# Shaping a minibinder for an acyl carrier protein

The surface covered by the binder on this acyl carrier protein from Cytophagales is mostly helical, with adjoining loops, and mixes hydrophobic and aromatic side chains with charged ones, mainly acidic.

Target sequence: MKTITNMKKAIGVFRTYGIPLTGKKKQAHFYRELQMDKIFVDGLVYELENELDRVLTDDTATRVETPSELLEELLTA

Starting binder, 82 residues: SEDIREFVEVMKRGAESPIVRYFLRVLSSPALMKYPEFRELKRRLLEGGGRISEEELEELARRNPLVLEQVEKFLIFYRRLQ

All structures here, and all verdicts on whether binding rises, falls or holds steady, come from computation rather than measurement. Each mutant is made from and compared with the best design so far, called the reference.

## Mutant 1: F77D

Problem: F77 lies in binder helix 6, with unknown contacts because the starting design cannot be placed reliably on the target. What does aspartate do here?

Solution: Predicted binding is weaker, and F77 stays. The mutant cannot be placed either, so contacts offer no explanation.

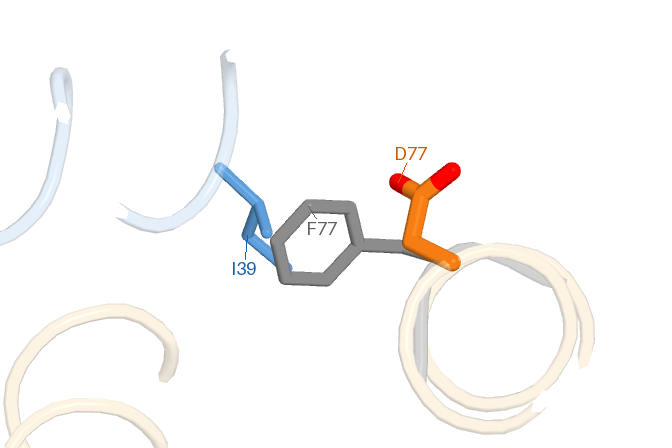
F77D near target I39, with the old binder laid onto the new pose (old side chain gray, new one orange, target residues blue). The close-ups each come from a single predicted structure, whose polar contacts are dashed; the text counts only contacts that most of the models share.

## Mutant 2: V26L

Problem: V26, in binder helix 2, also has no established partners. How does the longer leucine fare?

Solution: The mutation is predicted to be damaging and is dropped. Placement remains uncertain, leaving the cause open.

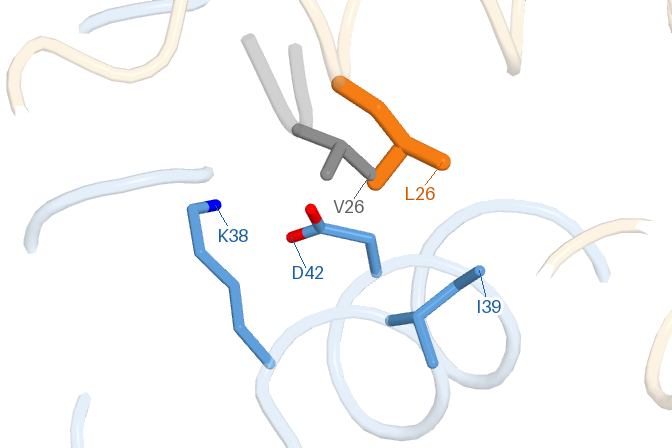
V26L with target K38, I39 and D42.

## Mutant 3: R25E

Problem: R25 sits in binder helix 2, its contacts likewise unknown. What follows from reversing its charge?

Solution: The result is a predicted loss, so R25 remains. An acidic surface might repel glutamate, but there is no dependable pose to confirm this.

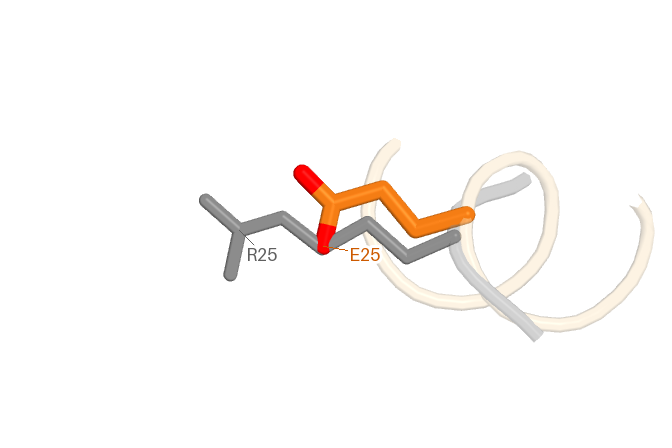
R25E, with the old binder laid onto the new pose and no target residue near enough to draw.

## Mutant 4: S29D

Problem: S29 occupies a binder loop and has no assignable contacts. What happens when it becomes aspartate?

Solution: Predicted binding is far stronger, and this mutant becomes the reference. The binder now adopts a well-defined pose, with D29 against target K38. Attraction between their opposite charges plausibly helps, although no salt bridge is modelled.

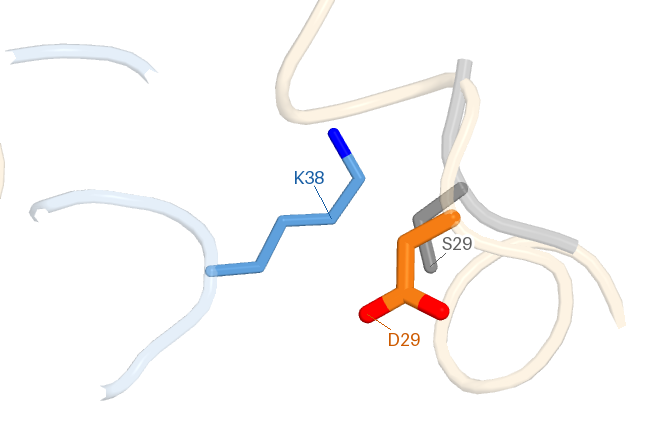
S29D with target K38.

## Mutant 5: F77I

Problem: In the reference, binder F77 rests on target G43, Y46 and E47. What is the effect of trading its ring for isoleucine?

Solution: The modelled interface improves greatly, and F77I joins S29D in the reference. I77 keeps G43 and E47, leaves Y46 and reaches target Y17 and F40. Binder Y22 and Q70 now meet target I39, while binder E69 approaches the like-charged target D37. Binder P18 and I76 lose target Y46 and F40, respectively. These scattered changes suggest that the smaller side chain lets both helices settle differently.

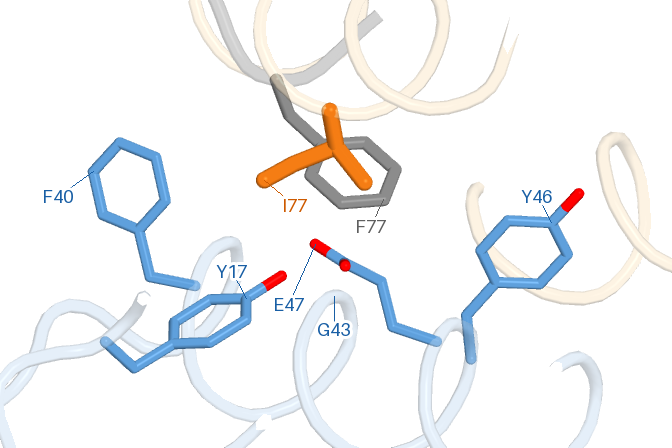
F77I with target Y17, F40, G43, Y46 and E47.

## Mutant 6: Y22F

Problem: Y22, in binder helix 2, lies against target I39, D42, G43 and Y46 and hydrogen-bonds to the I39 backbone. What does removing its hydroxyl do?

Solution: The mutation is predicted to be tolerated, with no clear gain, so the reference stands. F22 keeps the same packing partners without the hydrogen bond, suggesting that the ring matters most. Binder Q70 loses target I39, and binder I77 loses target Y17 and E47, at no evident cost.

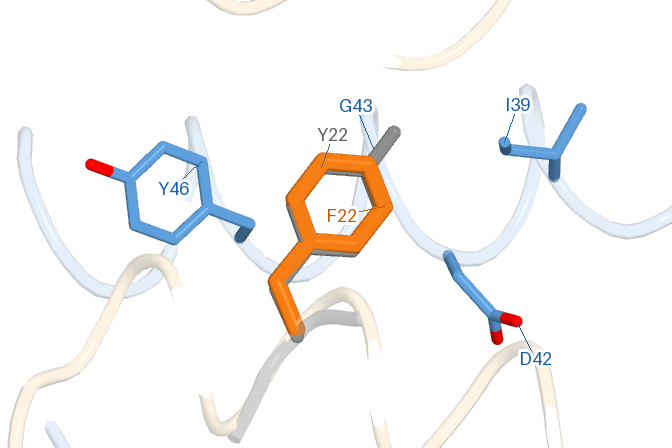
Y22F with target I39, D42, G43 and Y46.

## Mutant 7: R80Q

Problem: R80, in binder helix 6, forms a salt bridge with target E47, and both touches and hydrogen-bonds to target Y17. How does glutamine compare?

Solution: The modelled interface deteriorates, and R80 is retained. Q80 only grazes E47, while binder Q70 and I77 lose target I39 and E47, respectively. Glutamine probably lacks the reach and charge to engage Y17 and E47 together.

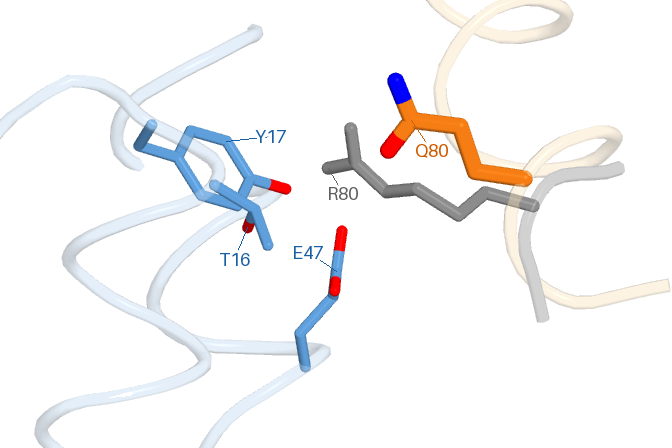
R80Q with target T16, Y17 and E47.

## Mutant 8: I77V

Problem: Binder I77 contacts target Y17, F40, G43 and E47. What comes of shortening it by one carbon?

Solution: Valine is predicted to be advantageous, so the reference now carries D29 and V77. V77 gives up Y17 but keeps the other partners, and binder I76 regains target F40. A compact hydrophobic group may let the helix sit more snugly over G43, which has no side chain.

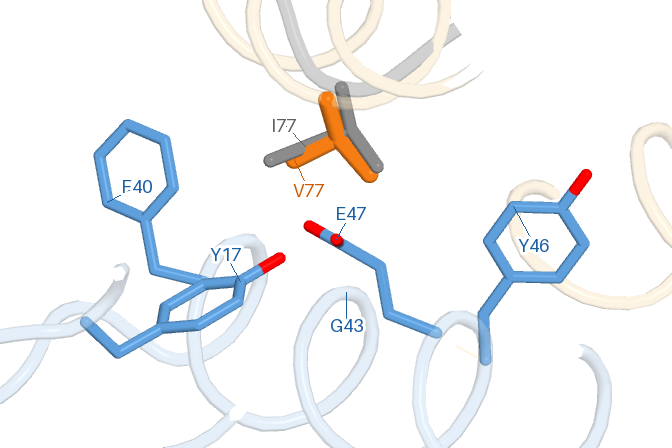
I77V with target Y17, F40, G43, Y46 and E47.

## Mutant 9: Q70D

Problem: Q70, in binder helix 6, leans on target I39. How does aspartate behave in its place?

Solution: A large predicted loss follows, and Q70 stays. The binder no longer has a reliable placement. Since the I39 contact disappears harmlessly in mutant 6, the likelier cause is added negative charge near target D37, or aspartate's poor fit in helices.

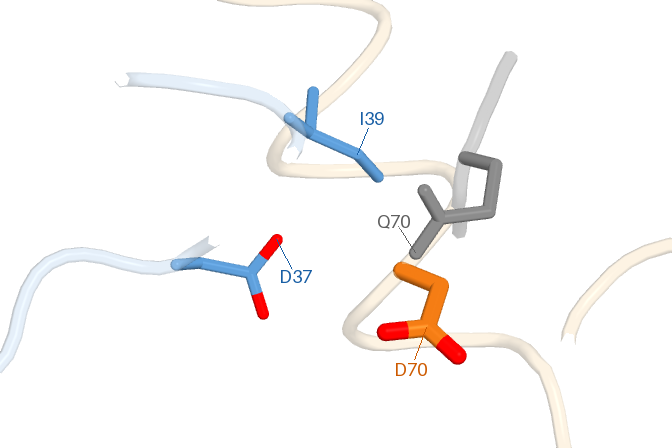
Q70D with target D37 and I39.

## Mutant 10: K73Q

Problem: K73, in binder helix 6, makes a salt bridge with target D37 and lies along I39 and F40. What changes with neutral glutamine?

Solution: Predicted binding is much weaker, so the reference keeps K73. The mutant's pose is uncertain. Lysine seems to suit this spot because its hydrocarbon stem covers hydrophobic residues while its tip pairs with an acid.

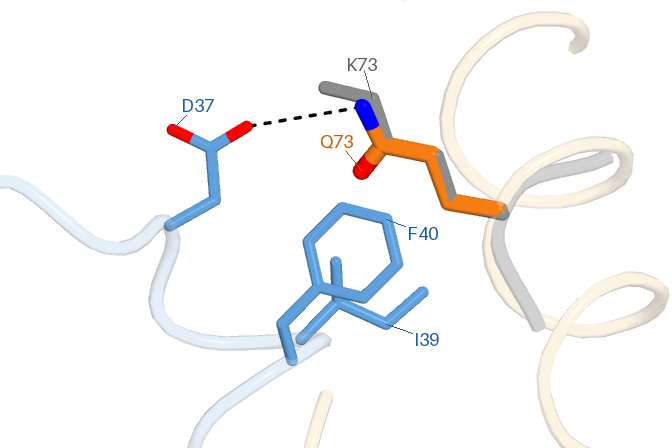
K73Q with target D37, I39 and F40.

## Mutant 11: R25Y

Problem: Binder R25 forms salt bridges with target E49 and D58 and touches A61 and T62. It also hydrogen-bonds to the target's L56 backbone and, through its own backbone, to K38. How does tyrosine fare?

Solution: It is predicted to be severely damaging and is not kept. No trustworthy pose remains. Neither tyrosine nor the earlier glutamate can form salt bridges with these acids, which suggests a need for positive charge.

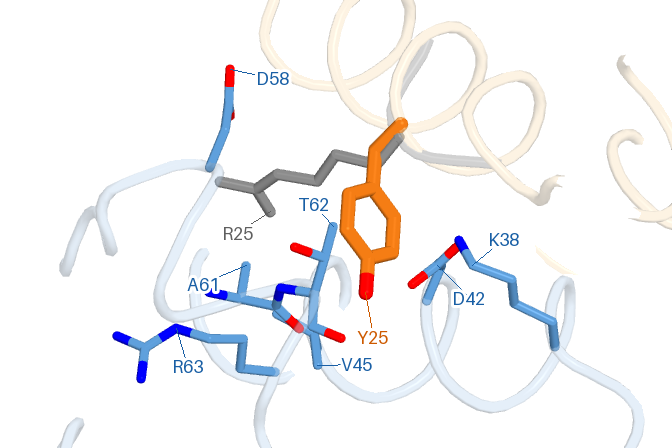
R25Y laid onto the earlier design's pose, with target K38, D42, V45, D58, A61, T62 and R63.

## Mutant 12: Y22K

Problem: Binder Y22 spans target I39, G43, Y46 and the acidic D42. What does lysine make of this site?

Solution: Predicted binding falls sharply, and Y22 remains. The mutant cannot be positioned with confidence. Any attraction to D42 apparently fails to replace a broad, flat ring.

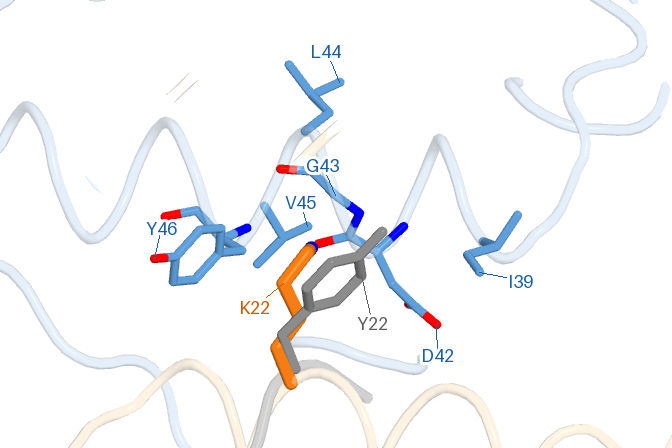
Y22K laid onto the earlier design's pose, with target I39, D42, G43, L44, V45 and Y46.

## Mutant 13: Y22F

Problem: With V77 in the binder, Y22 still contacts target I39, D42, G43 and Y46 and bonds to the I39 backbone. How does phenylalanine perform in this setting?

Solution: Predicted binding is essentially unchanged, and the reference stays. F22 preserves the packing, though the hydrogen bond goes and binder Q70 leaves I39. Again the hydroxyl appears dispensable.

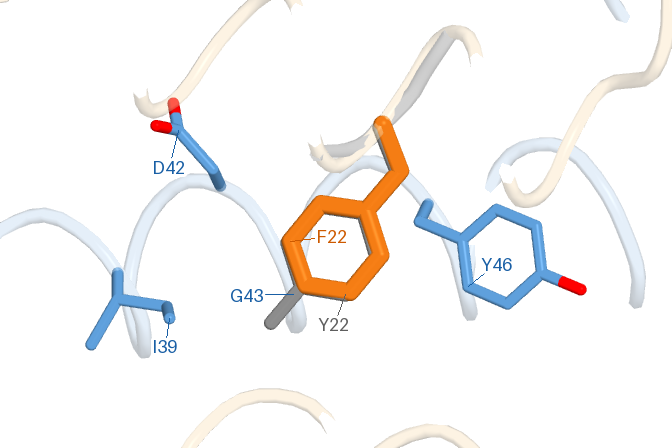
Y22F with target I39, D42, G43 and Y46.

## Mutant 14: Y22L

Problem: Binder Y22 covers target I39, D42, G43 and Y46 with an aromatic ring. What happens with leucine, which is hydrophobic but branched?

Solution: The modelled interface deteriorates badly, and the mutation is discarded. L22 reaches only D42 and Y46. Binder S28 loses its hydrogen bond to target K38, and binder Q70 and V77 leave target I39 and G43, respectively. Binder F74 now touches I39 and binder R80 hydrogen-bonds to the target's T16 backbone, without making up the deficit. Taken together, the substitutions at position 22 suggest that ring shape matters beyond hydrophobicity.

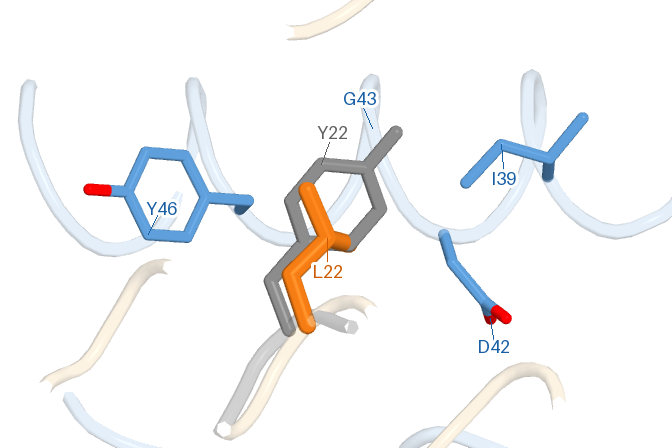
Y22L with target I39, D42, G43 and Y46.

## Mutant 15: I76V

Problem: I76, in binder helix 6, sits against target F40. What is the effect of trimming it to valine?

Solution: There is no appreciable predicted gain or loss, so I76 stays. V76 only brushes F40, implying that close packing from this position contributes little.

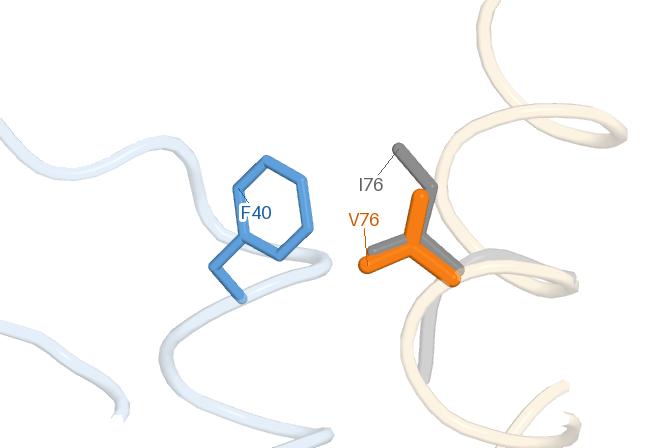
I76V with target F40.

## Mutant 16: R80Y

Problem: Binder R80 lies against target Y17 and E47, hydrogen-bonding to the former and forming a salt bridge with the latter. How does tyrosine compare?

Solution: The predicted loss is large, and R80 is kept. Y80 abandons both partners for target T16, while binder Q70 and V77 lose target I39 and G43, respectively. Like glutamine, tyrosine lacks the charge, and its rigid bulk may also disturb the helix's seating.

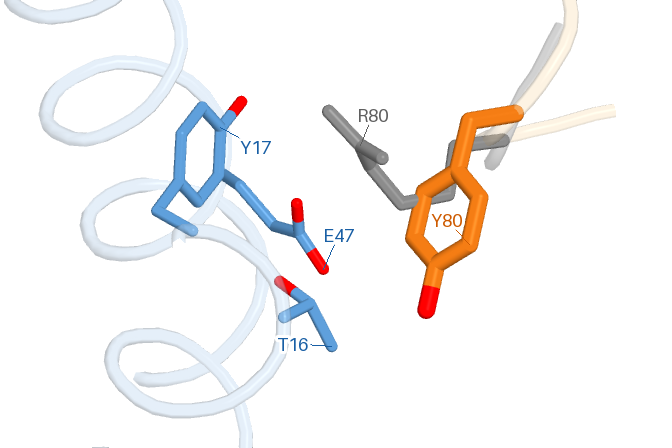
R80Y with target T16, Y17 and E47.

## The resulting design: S29D and F77V

Mutant 8 is the best overall, with far stronger predicted binding than the start and a confidently modelled interface.

Final sequence: SEDIREFVEVMKRGAESPIVRYFLRVLSDPALMKYPEFRELKRRLLEGGGRISEEELEELARRNPLVLEQVEKFLIVYRRLQ

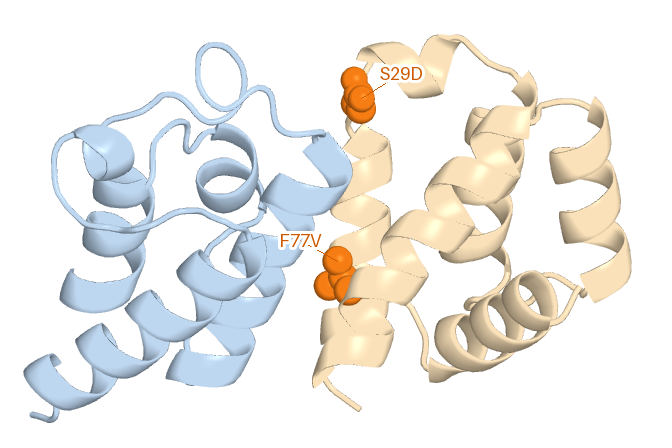
The final complex, with the target pale blue, the binder pale orange and the changed side chains, D29 and V77, as orange spheres.

## What this target wants from a binder

The predictions favor two binder helices meeting over target I39, F40, G43 and Y46. Binder position 22 calls for an aromatic ring, either tyrosine or phenylalanine. Position 77 does best with a compact hydrophobic side chain, valine ahead of isoleucine and both well ahead of phenylalanine. Position 76 accepts isoleucine or valine.

Around this center, the predictions favor complementary charges: binder R25 for target E49 and D58, binder K73 for target D37, binder R80 for target E47, and binder D29 beside target K38.

On the binder, they argue against removing those positive charges, placing acids at 25, 70 or 77, replacing the ring at 22 with leucine or lysine, and enlarging V26 to leucine.